# Mutations in a nanobody designed against a 3'-5' exonuclease domain-containing protein

Target, a 3'-5' exonuclease domain-containing protein from Liliopsida (possibly a single domain): MATDTYVTEVAFGSDVITTTVTSSGAAVDGWLRDVRSAYGPGLVVGLDVEWRPSFRADQNPVALLQLCVDRSCLIFQFLHADFVPASLGRFLANPGDCFVGVGVDKDAERLSDDHGLAVSNTVDLRPLAAERMGRPDLRQAGLQAVVRAVLGADVVKPQRVTMSRWDAYCLSNEQIRYACIDAFVSFQVGWSLLRT

Starting nanobody, numbered sequentially: QVQLQESGGGLVQSGGSLRLSCAASRNISSFLDMGWYRQAPGNQRELVASILRAGGAIYVDSVKGRFTISRDIAENTVYLQMNSLNPEDTAVYYCKGLTLSMASGGDYWGKGTQVTVSS

Predicted structure:
Amino acid sequence: MATDTYVTEVAFGSDVITTTVTSSGAAVDGWLRDVRSAYGPGLVVGLDVEWRPSFRADQNPVALLQLCVDRSCLIFQFLHADFVPASLGRFLANPGDCFVGVGVDKDAERLSDDHGLAVSNTVDLRPLAAERMGRPDLRQAGLQAVVRAVLGADVVKPQRVTMSRWDAYCLSNEQIRYACIDAFVSFQVGWSLLRT
Amino acid sequence: QVQLQESGGGLVQSGGSLRLSCAASRNISSFLDMGWYRQAPGNQRELVASILRAGGAIYVDSVKGRFTISRDIAENTVYLQMNSLNPEDTAVYYCKGLTLSMASGGDYWGKGTQVTVSS
Repeated sequence: MATDTYVTEVAFGSDVITTTVTSSGAAVDGWLRDVRSAYGPGLVVGLDVEWRPSFRADQNPVALLQLCVDRSCLIFQFLHADFVPASLGRFLANPGDCFVGVGVDKDAERLSDDHGLAVSNTVDLRPLAAERMGRPDLRQAGLQAVVRAVLGADVVKPQRVTMSRWDAYCLSNEQIRYACIDAFVSFQVGWSLLRT
Repeated sequence: QVQLQESGGGLVQSGGSLRLSCAASRNISSFLDMGWYRQAPGNQRELVASILRAGGAIYVDSVKGRFTISRDIAENTVYLQMNSLNPEDTAVYYCKGLTLSMASGGDYWGKGTQVTVSS
């Protein structure tokens, strides 16, 4: 199967995130090596997943994994990949790194169920923000509310994108932007709250 | 290199008030969070209060209701108003800035200012 890798820049406010979109297992391995080399051990990693919504009884498998460390984001297209590198399994299973997101435990469960990947150390941003900020209302909030409370930023989630074809061979610029931003803001919130 | 400089420490009687200031050498909007930590002799440095990028504040339970963190972006300064002080508040108080990016090294610290609360 032919694979593709390209790098693009996604803007969010004043932040520019270098985003690697790939179906190549070798490109994933390279990205993981680069972030480990740049930032060392003990990472805070924004994690998110996407799948094509199903109107039938069968749930579609996870199509995308997004990993964001600092201003570097990986978008890996599982369903078009040549292979899933062993380095990805080791990275996700490393208890020394902290994988953050809203509902990140459910995302980890989906990665295990659909792709056999275990994520060892997850922290859901909702209870973390609620406890740290004395804001019980955040325990059941969506990503947008948590990001607003911590960063003062707005994340737009249009239904046409959230309900889009995440299993498409070529992702649209809007899909790439959405997938990147969700992982990035998860990283940034986690970086703030875990370092306080 | 970023410099954080604390002021406003000193000796105060129990029940009194102090206001600490932390001046930054660069725009404080370049930090994700800014805050105050304190260290008493023989103890580890602990969080007192932090102000997040959105302006929300985090306080340790022992100071909640007595201390208020605030910032003045135009003056590049973060403040800690300390009311109803007691001897257990005696410590060196440090200003901390958390950078927006991991690549910038994470945490920047001031040199500290002594706060002493006499009975």

All structures and effects on binding were computational predictions rather than measurements.

## Trial 1: A54S and G56Y

Two CDR2 residues of the binder were mutated. Ala54 lay against target Val150 and Leu151, sharing a backbone hydrogen bond with Val150, while Gly56 had no persistent contact. Predicted affinity increased, and this variant became the reference, the design on which further mutations were made and judged.

Ser54 kept the alanine's contacts and added a hydrogen bond to the backbone of target Ala149. Tyr56 rested against target Met133 and Arg135 and hydrogen-bonded to the Met133 backbone. Either set of new interactions could explain the gain.

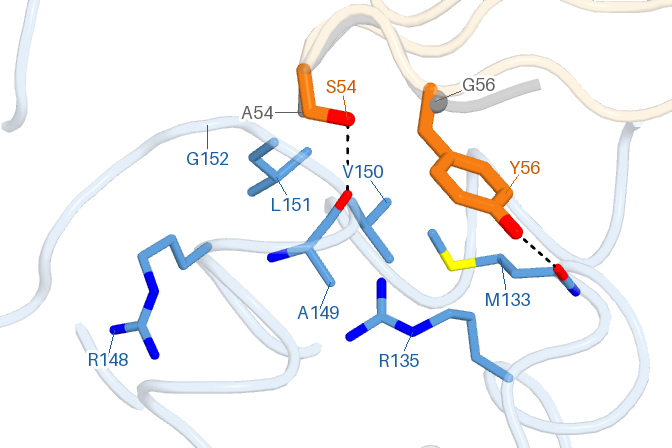
A54S and G56Y near target Met133, Arg135, Ala149 and Val150, with old side chains gray, new ones orange and target residues blue. Each close-up shows one of several predicted models, with close polar atoms joined by dashes; some don't hold up in repeat predictions, and the text doesn't count them.

## Trial 2: L98R

Binder Leu98, in CDR3, contacted the target's helical residues Trp191 and Arg195. The arginine variant was a poorer predicted binder and was dropped. Arg98 kept both contacts and hydrogen-bonded to the Trp191 backbone, but binder Gly105 lost its backbone hydrogen bond to Arg195. A nonpolar side chain probably suited the indole ring and the arginine's aliphatic stem better.

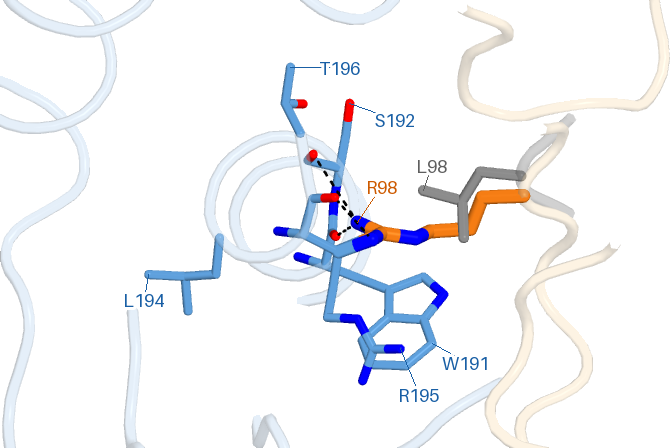
L98R beside target Trp191 and Arg195.

## Trial 3: S101G

Binder Ser101, in CDR3, hydrogen-bonded to Asp70 in a target loop. Glycine was predicted to be harmless but offered no gain, so the reference stood. Gly101 only grazed Asp70, and binder Leu32 lost contact with target Ser192. The serine's hydrogen bond apparently contributed little.

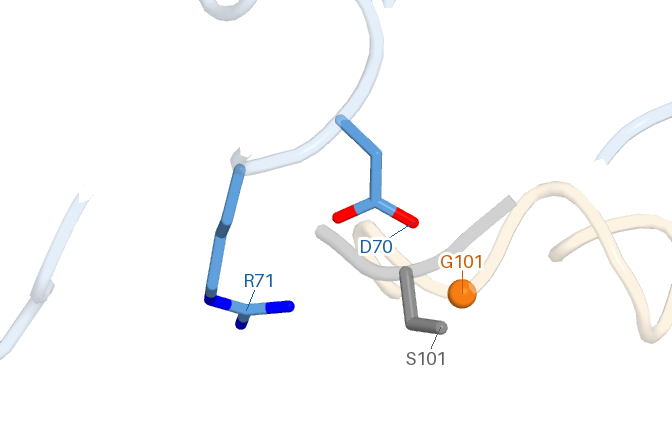
S101G beside target Asp70 and Arg71.

## Trial 4: D107A

Binder Asp107, in CDR3, formed a salt bridge with target Arg195. Predicted affinity was essentially unchanged with alanine, and the reference was retained. The bridge disappeared, as did the bond from binder Gly105 to Arg195, while binder Leu100 exchanged packing for backbone hydrogen bonds with target Arg71 and Gln188. The bridge may have been worth little, or the new bonds may have compensated.

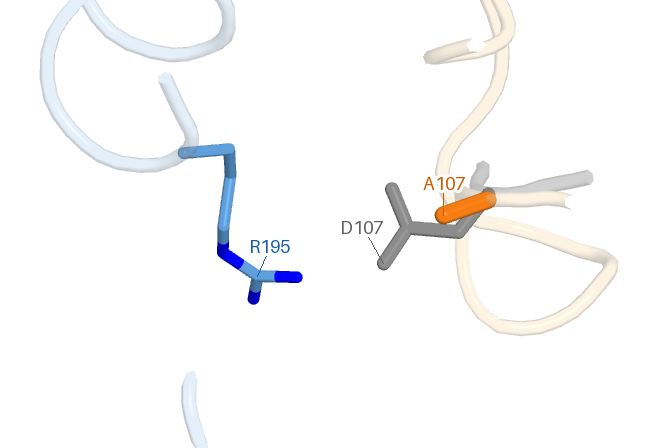
D107A beside target Arg195.

## Trial 5: D33V, I58L and A103P

In the binder, Asp33 (CDR1) hydrogen-bonded to target Ser192 and Thr196, Ile58 (CDR2) contacted target Met133, and Ala103 (CDR3) brushed target Tyr39 and Asp70. Together, the mutations were expected to reduce affinity greatly and were discarded. The variant could not be placed reliably on the target. Loss of the aspartate's bonds or a proline constraint on CDR3 was a plausible cause, but no mutation was isolated.

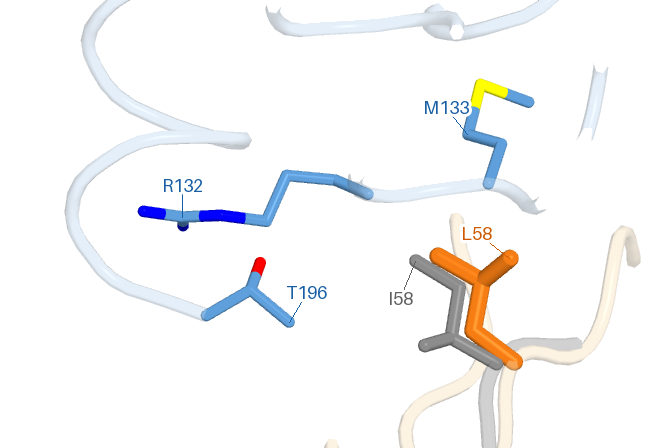
I58L superimposed on the reference pose, near target Arg132, Met133 and Thr196.

## Trial 6: L32M

Binder Leu32, in CDR1, sat against target Trp191 and Ser192. Methionine was predicted to be helpful and entered the reference. Met32 contacted Gln188 on the same target helix instead. Its longer, flexible side chain may have fitted better, although the contacts alone did not explain the gain.

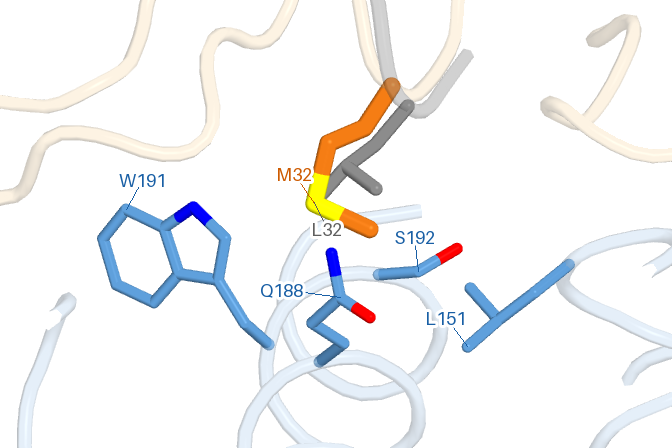
L32M among target Leu151, Gln188, Trp191 and Ser192.

## Trial 7: L52F, I58V and S101F

Binder Leu52, in CDR2, touched target Met133 and Val150, and binder Ile58 also touched Met133. In this reference, binder Ser101 only skimmed target Asp70 and Arg71. The triple mutant was a better predicted binder and became the reference.

Phe52 reached target Met133, Leu193 and Thr196, Val58 stayed against Met133, and Phe101 lay against target Arg71. Binder Met102 gained packing with target Asp70, and binder Ala103 a backbone hydrogen bond to it, while binder Met32 reached target Leu151. Losses included a salt bridge from binder Arg53 to target Asp15. The aromatic rings probably covered more nonpolar surface, though this trial could not apportion credit.

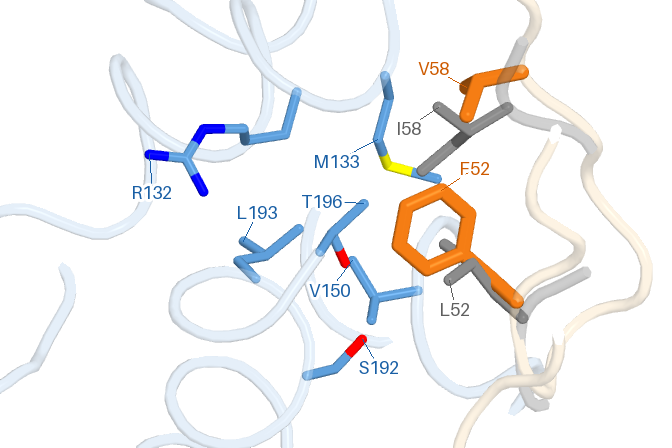
L52F and I58V near target Met133, Val150, Leu193 and Thr196.

## Trial 8: R53M

Binder Arg53, in CDR2, made only marginal contact with target Val150 and Leu151. With methionine, predicted affinity decreased sharply, so arginine stayed. No dependable binding orientation emerged, and the sparse contacts did not explain the loss. Arginine may have supported the loop's shape or supplied a useful charge.

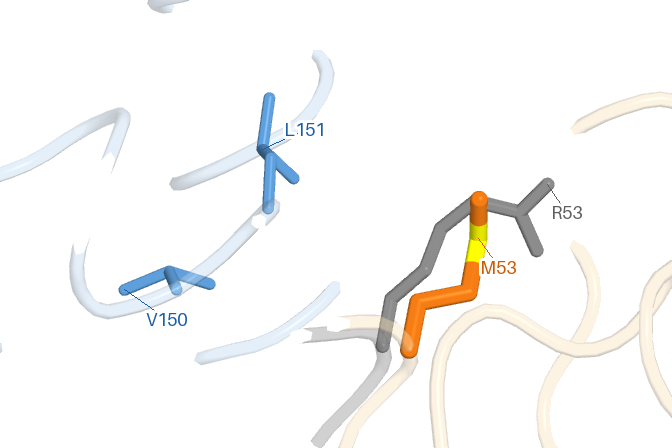
R53M superimposed on the reference pose, near target Val150 and Leu151.

## Trial 9: M32Q, F52I and K96T

Binder Met32 contacted target Leu151, Gln188, Trp191 and Ser192, and binder Phe52 contacted target Met133, Leu193 and Thr196. Binder Lys96, in CDR3, hydrogen-bonded to the backbone of target Arg195. The combination was predicted to be very harmful and was rejected. Its placement on the target was uncertain, perhaps because two nonpolar contacts and a polar anchor were disturbed at once.

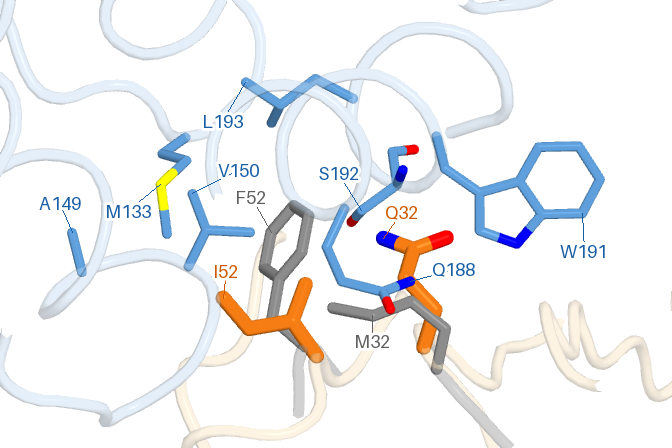
M32Q and F52I superimposed on the reference pose, near target Met133, Gln188, Trp191 and Leu193.

## Trial 10: R53Y and G106D

Binder Arg53 lightly touched target Val150 and Leu151, as binder Gly106 (CDR3) did target Trp191 and Arg195. The double mutant was a far poorer predicted binder and was not kept. It yielded no trustworthy complex. Given R53M, losing the arginine may have been sufficient, although G106D could have contributed.

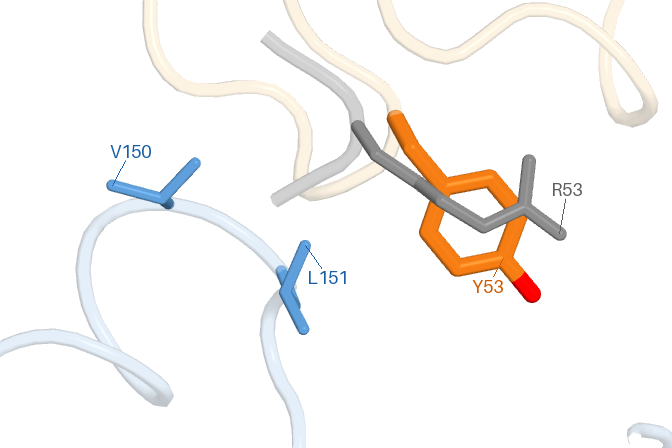
R53Y superimposed on the reference pose, near target Val150 and Leu151.

## Trial 11: M32L and M102R

Binder Met32 spanned target Leu151, Gln188, Trp191 and Ser192. Binder Met102, in CDR3, nestled among target Tyr39, Val69, Asp70, Phe187 and Trp191. Predicted affinity decreased steeply, and both methionines were retained.

Leu32 no longer reached Leu151. Arg102 lost the methionine's contacts and lay near the like-charged target Arg71, while binder Phe101 and Ala103 lost their interactions with that loop. Charge at a largely hydrophobic site was a likely cause, although trial 6 suggested that restoring leucine also carried a cost.

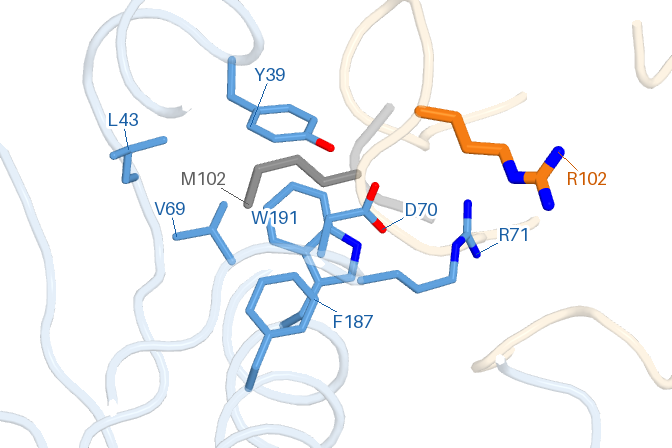
M102R with target Tyr39, Val69, Arg71, Phe187 and Trp191.

## Trial 12: S54Y and L98E

Binder Ser54 hydrogen-bonded to the target backbone at Ala149 and Val150, and binder Leu98 lay against target Trp191 and Arg195. The pair of mutations was expected to reduce affinity severely and was dropped. The binding geometry was unresolved. Tyrosine may have crowded the close backbone approach, and glutamate may have spoiled nonpolar packing, but the effects were not separated.

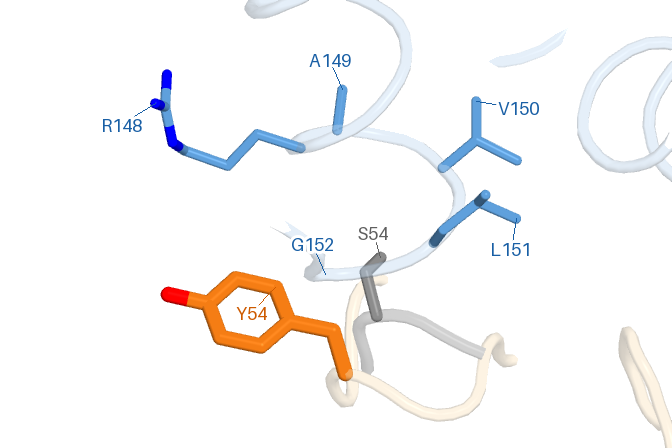
S54Y superimposed on the reference pose, near target Ala149, Val150 and Leu151.

## Trial 13: F52L

Binder Phe52, which touched target Met133, Leu193 and Thr196, was returned to leucine. The reversion was predicted to be harmful, so phenylalanine remained. Leu52 contacted target Met133 and Val150 but not Leu193 or Thr196, and binder Met32 lost target Gln188. This isolated a benefit of Phe52, probably its reach between two target helices.

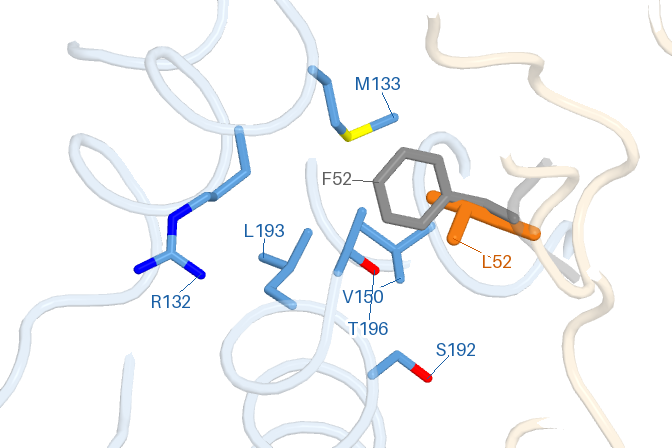
F52L among target Met133, Val150, Leu193 and Thr196.

## Trial 14: L98Q

Glutamine replaced binder Leu98, which rested on target Trp191 and Arg195. Predicted affinity decreased, and the reference stood. Gln98 kept only the Arg195 contact, and binder Lys96 lost its hydrogen bond to that residue's backbone. Together with L98R, this suggested a preference for hydrophobicity rather than merely an aversion to positive charge.

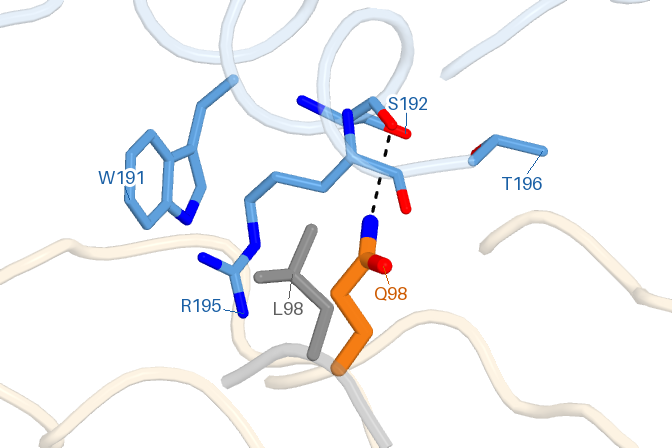
L98Q beside target Trp191 and Arg195.

## Trial 15: T99Y

Binder Thr99, in CDR3, hydrogen-bonded through its backbone to target Trp191. Tyrosine gave a poorer predicted binder and was not adopted. The bond persisted, binder Arg53 gained a salt bridge with target Asp15, and binder Ala103 met target Tyr39, while binder Met32 lost target Leu151. These mixed changes offered no clear explanation.

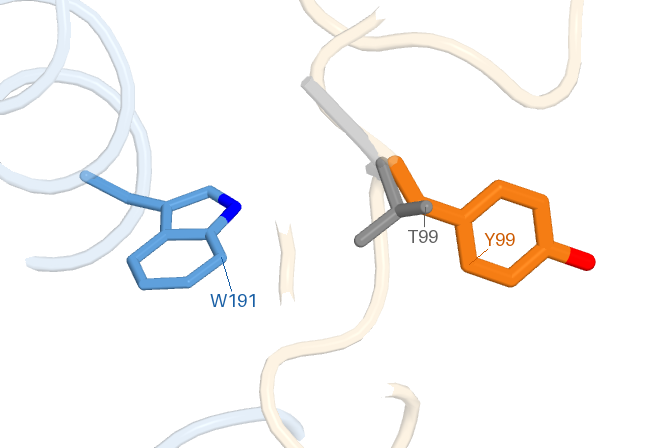
T99Y beside target Trp191.

## Trial 16: F52Y, V58K and F101V

Binder Phe52 contacted target Met133, Leu193 and Thr196, binder Val58 adjoined Met133, and binder Phe101 leaned on target Arg71. The mutations were predicted to be strongly harmful and were discarded.

Tyr52 hydrogen-bonded to the backbone of target Arg132 but lost Thr196, Lys58 still touched Met133, and Val101 had no lasting contact. Binder Met32 and Ala103 also lost interactions. Added polarity around Met133 and lost packing at Arg71 may both have mattered.

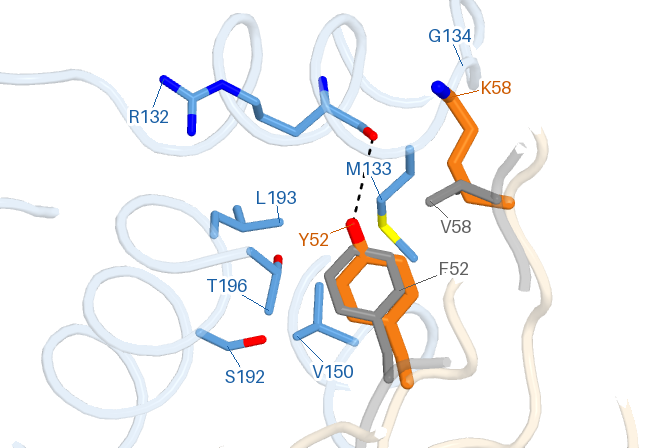
F52Y and V58K near target Arg132, Met133, Leu193 and Thr196.

## Final design: L32M, L52F, A54S, G56Y, I58V and S101F

The best design was the trial 7 variant, which included the mutations from trials 1 and 6. It was a far better predicted binder than the starting nanobody, and its interface was modelled with confidence.

Final sequence: QVQLQESGGGLVQSGGSLRLSCAASRNISSFMDMGWYRQAPGNQRELVASIFRSGYAVYVDSVKGRFTISRDIAENTVYLQMNSLNPEDTAVYYCKGLTLFMASGGDYWGKGTQVTVSS

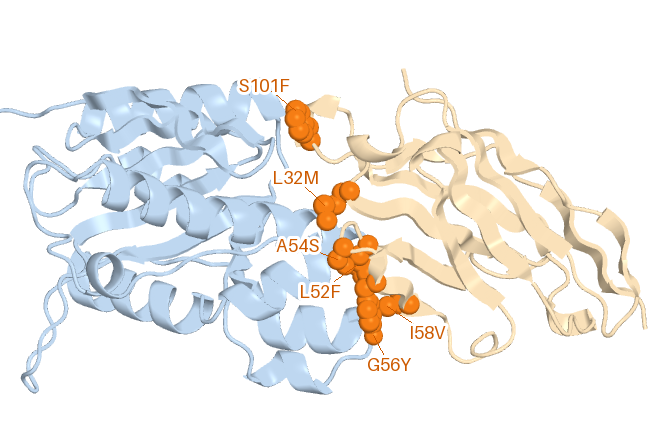
The final complex, with the target pale blue, the binder pale orange and side chains differing from the start as orange spheres.

The predictions favored nonpolar binder side chains around the target helix bearing Trp191: methionine at 32, phenylalanine at 52 and leucine at 98, each supported by single mutations. Methionine at 102, among target Tyr39, Val69 and Phe187, also appeared important. In CDR2, they favored keeping Arg53 and pairing a small polar Ser54 with an aromatic Tyr56, both hydrogen-bonded to the target backbone. Binder Asp33 and Lys96 supplied further hydrogen bonds, and Val58 and Phe101 further packing, though none was tested alone. The salt bridge from binder Asp107 appeared dispensable.

In the binder, the predictions disfavored polar or charged residues at 98, leucine at 52, replacement of Arg53 and tyrosine at 99. On the weaker evidence of combined mutations, they also disfavored charge at 102, bulk at 54 and added polarity at 52 and 58.